Side-chain replacements in a minibinder against a PaaI family thioesterase

The surface covered by the binder, on a PaaI family thioesterase from Bacillaceae, comprises an exposed strand, a neighbouring helix and the loops around them. The 79-residue binder pairs a strand of its own with the target's and lays two helices alongside. All structures and outcomes here are computed predictions, and none has been measured.

Target sequence: MSSLLQMERKISDDDCEITIPISPLLYNTLHIVHGGMTATLLDTAMGVLANSLVPEGYGAVTTQLNINYIAAGIGEHMVCTAKMEHKGSKTLVLSAEIHRSDGVKIAIGTGSFLVIEKKI

Starting binder sequence: SEFTLYFPLEDLEGVPIEITIRLRRKISKKKRKNAIRAAIDVVRSRVRTFESDPGSYALVQFFRSLIKALEEELEEEEN

Predicted complex (target, then binder):
């Protein structure tokens, strides 16, 4: 049985959480968190989770990223949580959400990942 | 399993930035390295996306600092 199949049985309980303070460095010209920062958080959280779950010697690379921006990134901090939605032998589908410190959802995303063999 | 990236970004208004990345389950040292490398790759791609946009200058500088912090974390894992 491949380690990817074994990981699939455990994935329902796994997530990756990234917490980051909101700083003026992250603002766009309207003084809200730049959409590029939002995209980076979603992609990073999903990418970290995906790469933590593939077998040794393999990696997972983003092949598709869809983002829906919901509310302004303001406040004290943001929390991005990624979860595995589907795990196949060569593909992974993940989702992620970002909430600001007052509980409001800033964005959601989905990502598709290709499992590839890595050279050491 | 948890690792925290700590930035001395004092020339960015003097407020330290602390980024915590947490995985629910414990992973091997090798998989932890792979996860850190994945984060670096994502942020590098974003630098390339925004580096030609003057309106994103501060964000790009933050991304470069983040890459450096992630690279330092990776080196500690190799020791």
């Amino acid at each position: 049985m491949s380690s990817l199949l074994q990981m699939e049985r455990k994935i329902s309980d796994d997530d990756c959480e990234i917490t980051i303070p909101i700083s003026p460095l992250l603002y766009n010209t309207l003084h809200i968190v730049h959409g590029g920062m939002t995209a980076t958080l979603l992609d990073t959280a999903m990418g970290v989770l995906a790469n933590s779950l593939v077998p040794e010697g393999y990696g997972a690379v983003t092949t598709q990223l869809n983002i829906n921006y919901i509310a302004a990134g303001i406040g004290e901090h943001m929390v991005c949580t990624a979860k595995m939605e589907h795990k196949g032998s060569k593909t992974l589908v993940l989702s992620a959400e970002i909430h600001r410190s007052d509980g409001v959802k800033i964005a959601i995303g989905t990502g598709s990942f290709l499992v590839i063999e890595k050279k050491i | 399993s948890e690792f925290t990236l700590y930035f001395p970004l004092e020339d960015l208004e003097g407020v330290p930035i602390e980024i915590t990345i947490r995985l629910r389950r414990k992973i091997s040292k090798k998989k932890r390295k792979n996860a850190i490398r994945a984060a670096i790759d994502v942020v590098r791609s974003r630098v390339r996306t925004f580096e030609s946009d003057p309106g994103s200058y501060a964000l790009v500088q933050f991304f470069r600092s983040l890459i450096k912090a992630l690279e330092e974390e990776l080196e500690e894992e190799e020791n």

Each trial modifies the current lead, initially the starting design. Residues are the binder's unless assigned to the target.

1. The trial puts valine in place of Thr20, methionine in place of Phe62 and leucine in place of Phe63. Thr20 pairs with the backbone of target Thr19, while the second-helix phenylalanines cover target Ile20, Leu26, Met37 and Thr40. Predicted binding is reduced. Strand pairing survives, but Met62 loses target Ile20 and Leu63 loses target Met37, suggesting that the rings fill this greasy patch better.

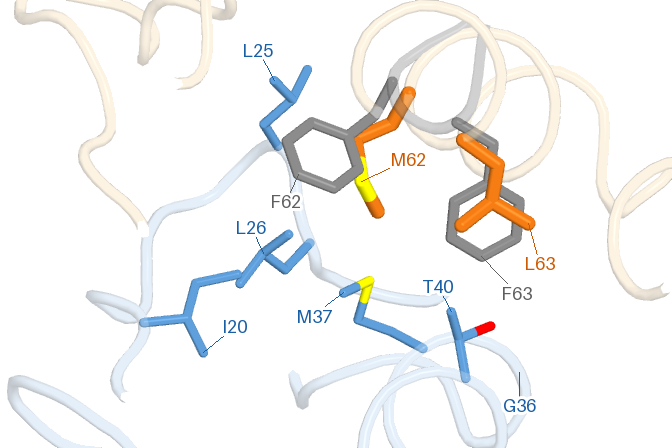
Methionine and leucine in place of Phe62 and Phe63 near target Ile20, Leu26, Met37 and Thr40, with old side chains gray, new ones orange and target residues blue. Only one of the repeated predictions is pictured each time, with dashes for its possible hydrogen bonds; the text follows the consensus of the predictions, so the two can differ.

2. Serine goes in place of Leu12, a loop residue resting on target Leu25, and tyrosine in place of Arg37, which has no steady partner. The pair is predicted to be harmless. Ser12 meets target Pro24 and Tyr37 stays unengaged, so both positions seem peripheral.

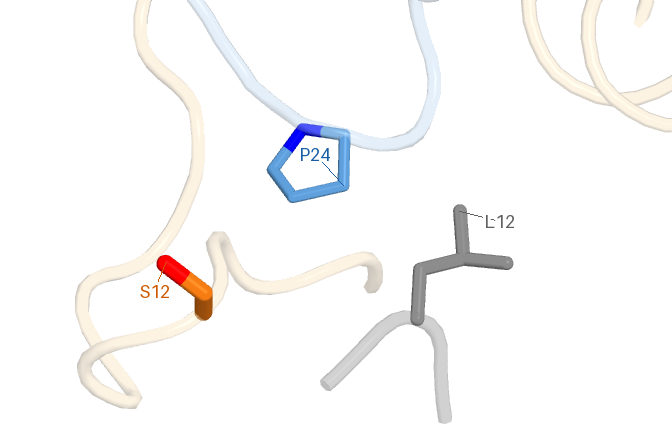
Serine in place of Leu12 near target Pro24, with the old binder overlaid on the new pose.

3. Valine stands in place of Ile19, glutamate in place of Phe50 and histidine in place of Phe62. Ile19 touches target Ile20, Phe50 target His34 and Gly36, and Phe62 the greasy patch. The design is markedly inferior by the score. Val19 keeps its contact, but Glu50 only grazes its partners and His62 reaches just target Leu25. Polar groups probably suit these sites poorly.

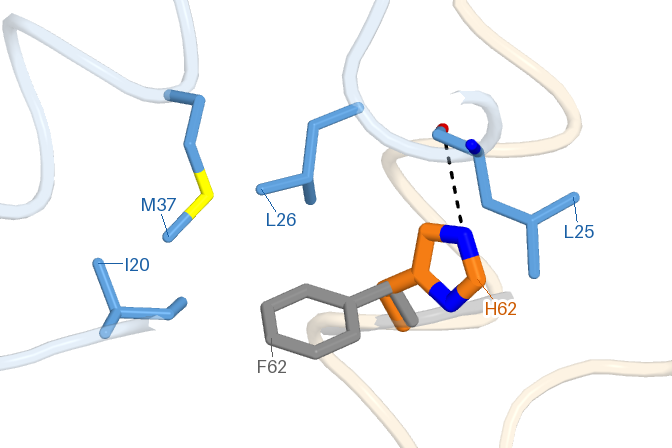
Histidine in place of Phe62 near target Ile20, Leu25, Leu26 and Met37.

4. This trial sets proline in place of Leu23, tyrosine in place of Leu59 and threonine in place of Phe63. Leu23 lies against target Cys16, Val48, Leu49 and Ser52, and the other two share target Met37. Predicted binding is greatly reduced. No reliable pose emerges, leaving the cause open, although proline could distort the pairing strand.

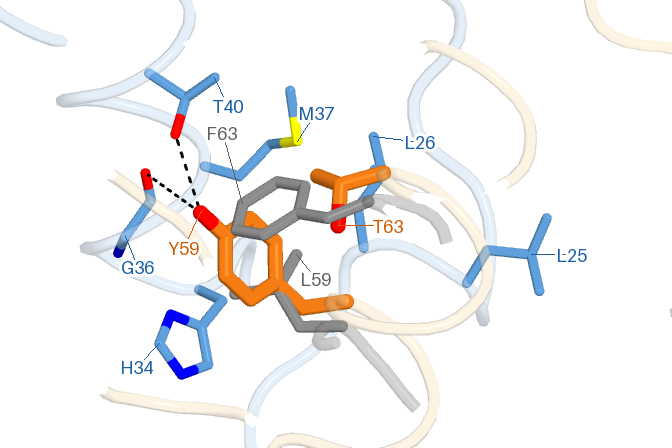
Tyrosine and threonine in place of Leu59 and Phe63 near target His34, Gly36, Met37 and Thr40.

5. Phenylalanine is put in place of Val42, which faces target Asp43 and Thr44 from the first helix, and tyrosine in place of Phe62 on the greasy patch. This is predicted to be very harmful. Phe42 extends to target Gly47 and Phe113, but Tyr62 loses target Ile20 and contacts with target Ser52, Pro55 and Glu56 lapse. The added bulk may lever the binder away.

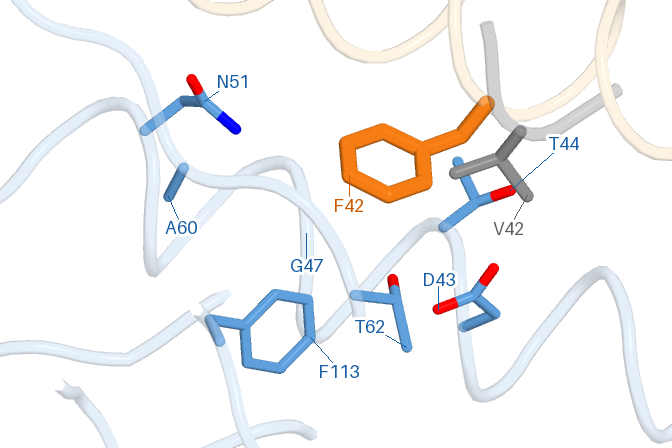
Phenylalanine in place of Val42 near target Asp43, Thr44, Gly47 and Phe113.

6. Valine goes in place of Ile19, beside target Ile20, and serine in place of Asn34, which hydrogen-bonds to target Lys118. Predicted binding is essentially unchanged. Val19 retains its partner and Ser34 bonds to both target Asn51 and Lys118, so the shorter side chains appear adequate.

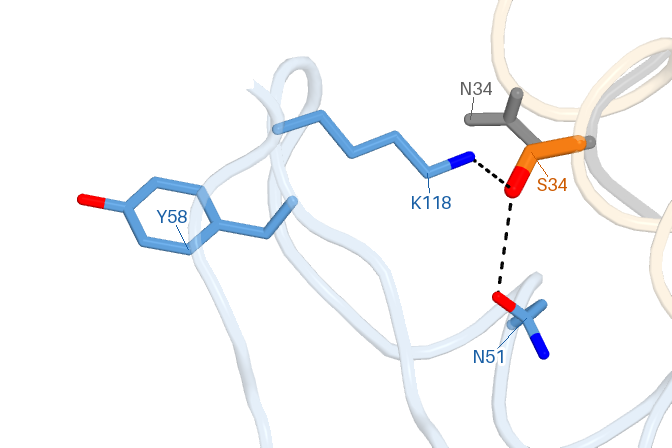
Serine in place of Asn34 near target Asn51, Tyr58 and Lys118.

7. Serine in place of Asn34, the partner of target Lys118, is combined with proline in place of Glu18, a loop residue skimming target Thr19, Ile20 and Pro21. The design is superior by the score and becomes the current lead. Ser34 bonds as before, Pro18 settles on target Pro21, and Ile17 gains target Ile20, Ser23 and Leu25. Given trial 6, proline is the likelier contributor, perhaps by stiffening the approach to the strand.

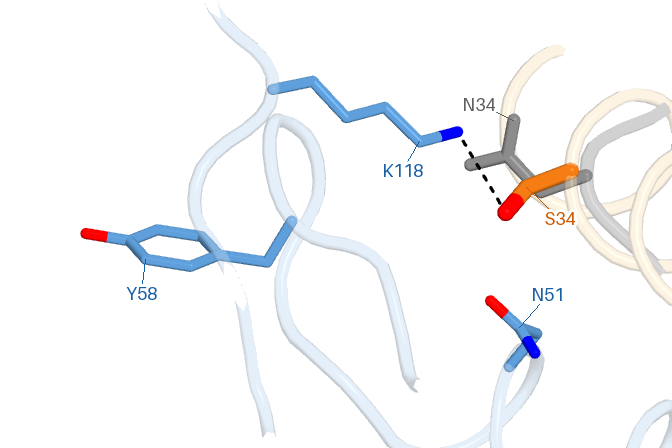
Serine in place of Asn34 beside target Asn51 and Lys118.

8. The replacements are lysine in place of Ile21, tryptophan in place of Arg46 and leucine in place of Phe63. Ile21 touches target Ile18, Arg46 forms a salt bridge with target Asp43, and Phe63 covers target Met37 and Thr40. Predicted binding is severely reduced. The pose is too uncertain to interpret, though burying a charge and removing a salt bridge are both plausible costs.

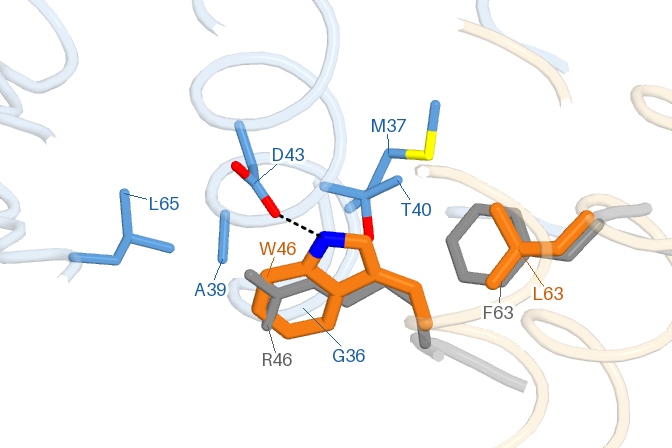
Tryptophan and leucine in place of Arg46 and Phe63 near target Met37, Thr40 and Asp43.

9. Glutamate stands in place of Ile17, phenylalanine in place of Ala35 and tyrosine in place of Phe50. Ile17 lies along the target's Pro21 loop, Ala35 brushes target Val48 and Asn51, and Phe50 meets target His34 and Gly36. The set is predicted to be strongly harmful. Tyr50 keeps its partners and Phe35 reaches target Val48, but Glu17 retains only target Pro21, suggesting that a charge fits this largely nonpolar site badly.

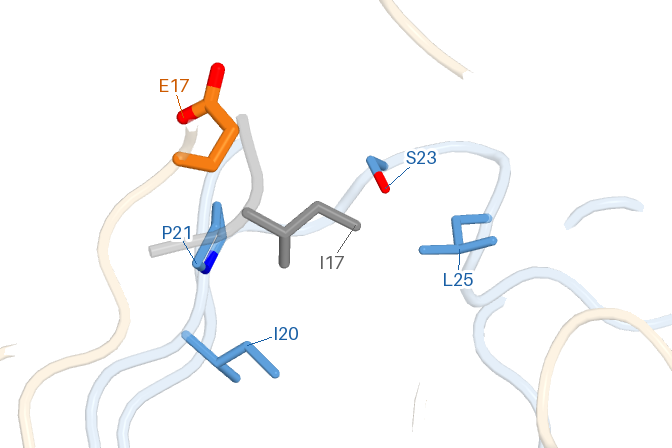
Glutamate in place of Ile17 near target Ile20, Pro21, Ser23 and Leu25.

10. Tyrosine goes in place of Arg46, bridged to target Asp43, and glutamate in place of Gly55, a loop residue without a steady contact. The result is inferior by the score. Glu55 scarcely reaches target Thr29, and Tyr46 hydrogen-bonds to target Asp43, probably a poor substitute for charge pairing.

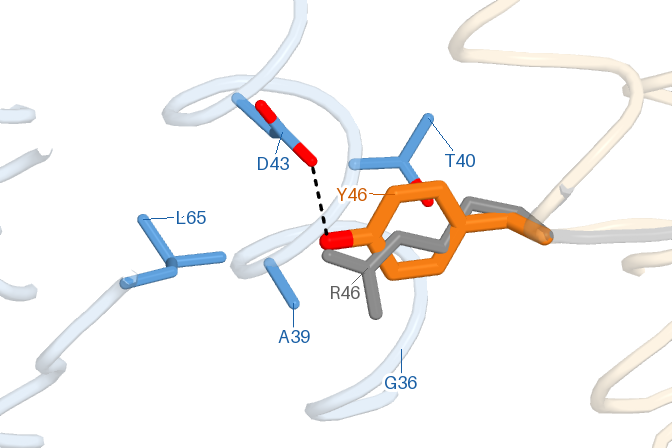
Tyrosine in place of Arg46 near target Ala39, Thr40 and Asp43.

11. The trial puts glutamine in place of Lys30, which leans on target Glu56, and alanine in place of Ser56, which hydrogen-bonds to target His34. Predicted binding is about the same. Gln30 keeps its contact while Ala56 gives up the bond, so neither that charge nor that hydroxyl seems essential.

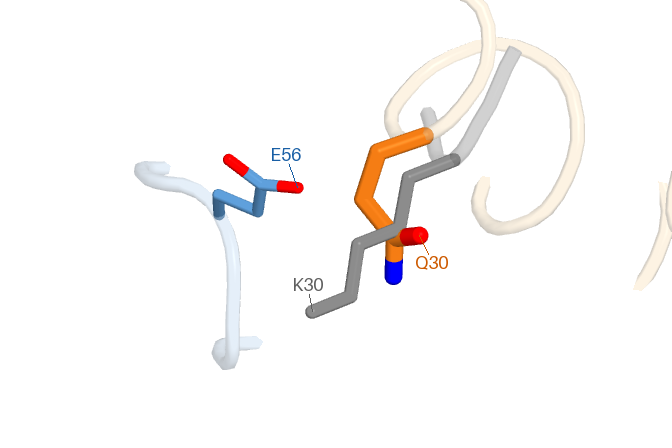
Glutamine in place of Lys30 beside target Glu56.

12. Threonine is set in place of Ser34, isoleucine in place of Phe62 and threonine in place of Phe63. Ser34 bonds to target Asn51 and Lys118, Phe62 now touches target Ile20 and Leu25, and Phe63 target Met37 and Thr40. The design is far inferior by the score. Thr34 loses its bonds, Ile62 shifts to target Leu25 and Leu26, and Thr63 disengages. Short branched side chains probably underfill the patch.

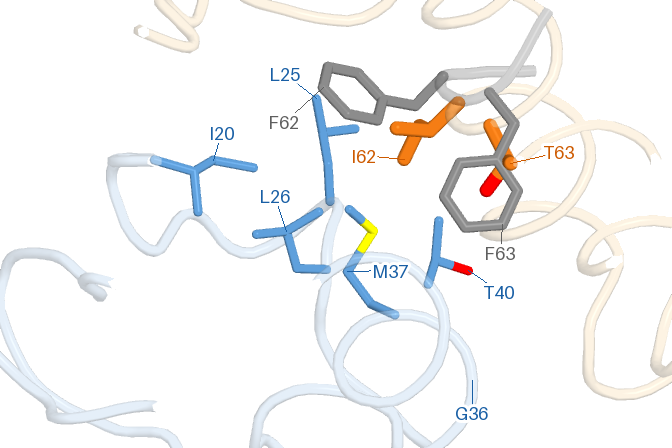
Isoleucine and threonine in place of Phe62 and Phe63 near target Ile20, Leu25, Leu26 and Met37.

13. Serine goes in place of Asp11, aspartate in place of Thr20 and asparagine in place of Phe62. Asp11 and Phe62 both touch target Leu25, and Thr20 pairs with target Thr19. Predicted binding is sharply reduced. Pairing persists, but Ser11 detaches and Asn62 offers only a hydrogen bond to the backbone of target Leu25, which is unlikely to repay the lost ring packing.

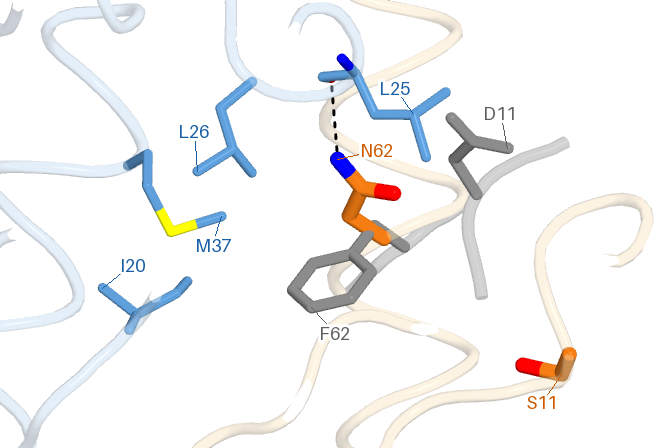
Asparagine and serine in place of Phe62 and Asp11 near target Ile20, Leu25 and Leu26.

14. Phenylalanine stands in place of Val43, which hardly meets target Thr40 and Thr44, and tyrosine in place of Arg46, the partner of target Asp43. The combination is predicted to be highly harmful. Phe43 engages both threonines, but Tyr46 keeps only target Thr40. Since the loss exceeds that in trial 10, crowding may compound the missing salt bridge.

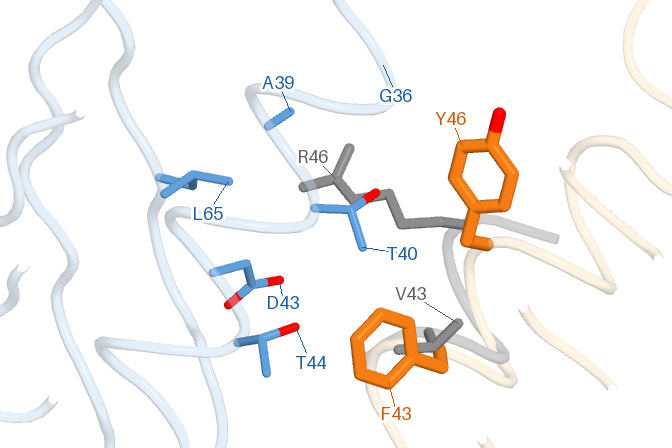
Tyrosine and phenylalanine in place of Arg46 and Val43 near target Thr40, Asp43 and Thr44.

15. Alanine in place of Ser56, bonded to target His34, accompanies glutamine in place of Lys31, which bonds to the backbone of target Ser52 and Val54 and rests on target Pro55 and Glu56. Predicted binding is reduced. Ala56 loses its bond, Gln31 holds only target Ser52, and Ile17 sheds contacts. Trial 11 tolerated Ala56, so glutamine may carry a cost in this setting.

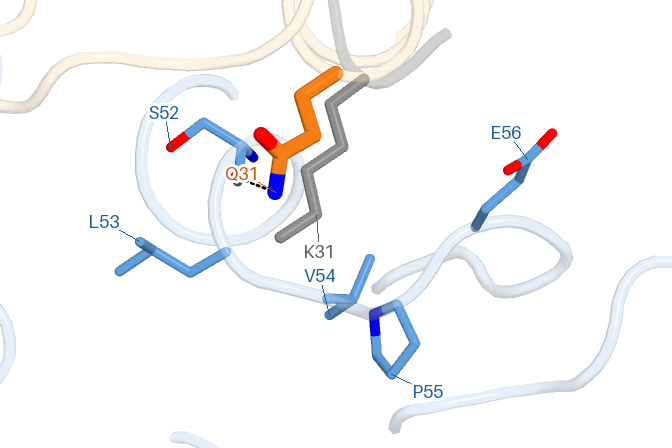
Glutamine in place of Lys31 near target Ser52, Val54, Pro55 and Glu56.

16. Arginine goes in place of Lys31, beside the target's Pro55 loop, and isoleucine in place of Val42, against target Asp43 and Thr44. The pair is predicted to be harmful. Ile42 keeps its partners, Arg31 bonds only to target Val54, and Ile17 again loosens. Either larger side chain could nudge the binder aside.

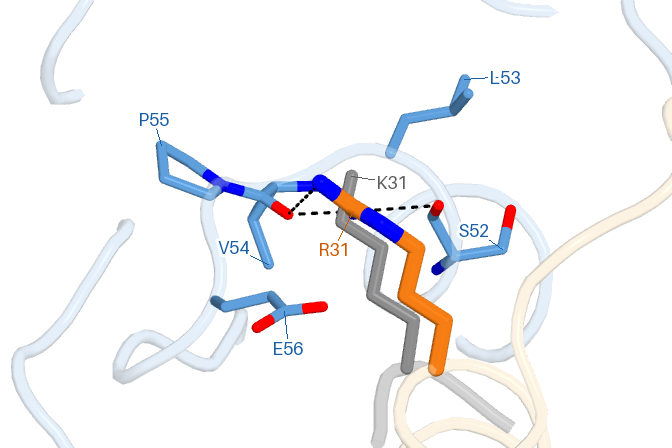
Arginine in place of Lys31 near target Ser52, Val54, Pro55 and Glu56.

17. The trial sets glutamine in place of Lys31, at that same loop, and glycine in place of Ala38, which sits on target Asn51. The design is inferior by the score. Gln31 engages only target Ser52 and Gly38 makes little contact. Glycine may also destabilize the first helix.

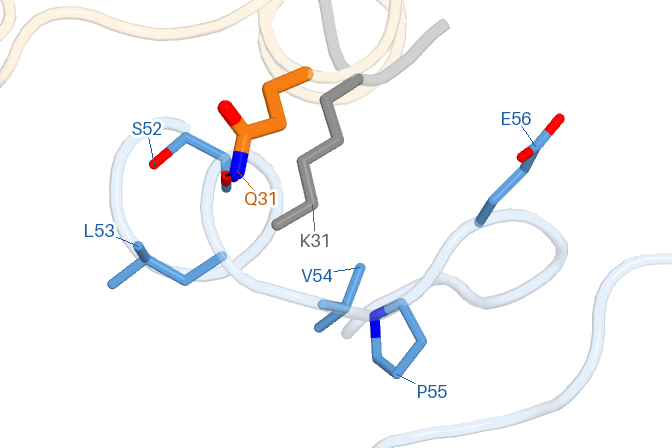
Glutamine in place of Lys31 beside target Ser52 through Glu56.

18. The replacements are isoleucine in place of Leu23, isoleucine in place of Arg25 and methionine in place of Arg46. Leu23 touches target Cys16, Leu49 and Ser52, while the arginines bridge to target Asp14 and Asp43 respectively. Predicted binding is greatly reduced. The pose shifts, taking Ile23 to target Ile18 and Ile25 to target Cys16 and Val48. Met46 still touches target Asp43, but both bridges are gone, and they may have helped position the binder.

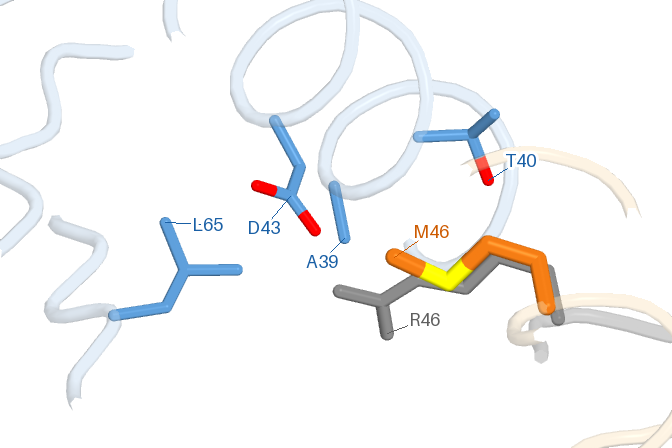
Methionine in place of Arg46 near target Ala39, Thr40 and Asp43.

19. Glutamine goes in place of Lys31, lysine in place of Ser45 and methionine in place of Leu59. Lys31 holds the target's Pro55 loop, Ser45 has no steady partner, and Leu59 covers target His34, Gly36 and Met37. The set is predicted to be helpful and becomes the current lead. Gln31 bonds to the backbone of target Val54, Met59 keeps leucine's partners, and Lys45 joins Arg46 in bridging to target Asp43. The added charge pairing is a plausible cause, though it is not isolated.

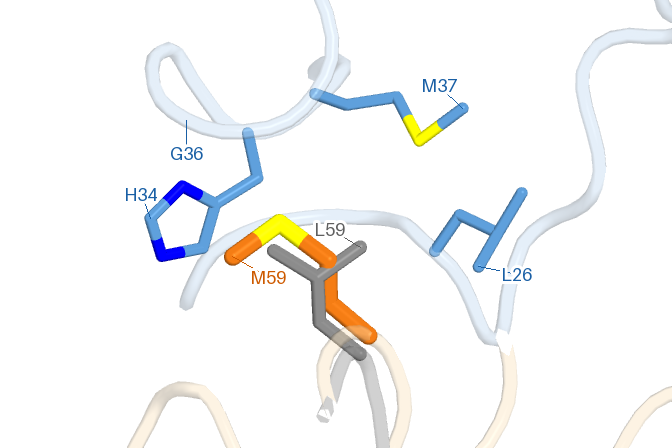
Methionine in place of Leu59 near target Leu26, His34, Gly36 and Met37.

The design from trial 19 is the best overall, with a confidently predicted interface. It carries Pro18 and Ser34 from trial 7, together with Gln31, Lys45 and Met59.

Final binder sequence: SEFTLYFPLEDLEGVPIPITIRLRRKISKKQRKSAIRAAIDVVRKRVRTFESDPGSYAMVQFFRSLIKALEEELEEEEN

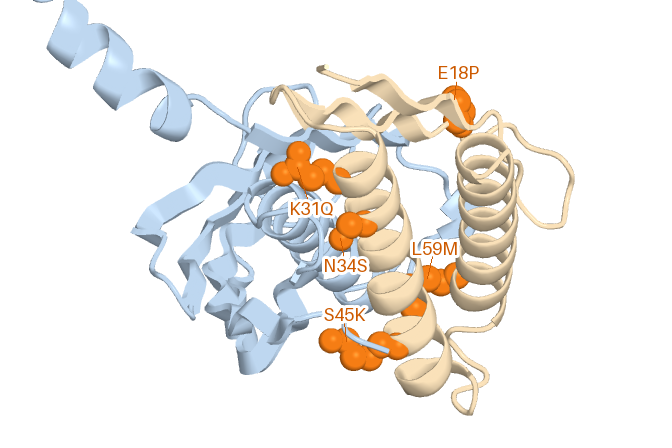
The final complex, with the target pale blue, the binder pale orange and side chains that differ from the start as orange spheres.

The predictions favor a binder whose strand pairs with the target from Asp15 to Thr19, with nonpolar side chains at binder positions 17, 19, 21 and 23 and proline at 18. They favor phenylalanine at 62 and 63 over the patch around target Ile20 and Met37, flanked by Phe50 and a leucine or methionine at 59. Positive charge suits the target's acidic residues: Arg46 and Lys45 at target Asp43, and Arg25 at target Asp14. A small hydrogen-bonding residue fits position 34, while 12, 30, 37 and 56 appear tolerant.

Because replacements came in groups, the cautions are inferences. The predictions disfavor polar groups on the greasy patches, proline within the pairing strand, large rings at 42 or 43 against the target's helix, and any loss of charge at 46.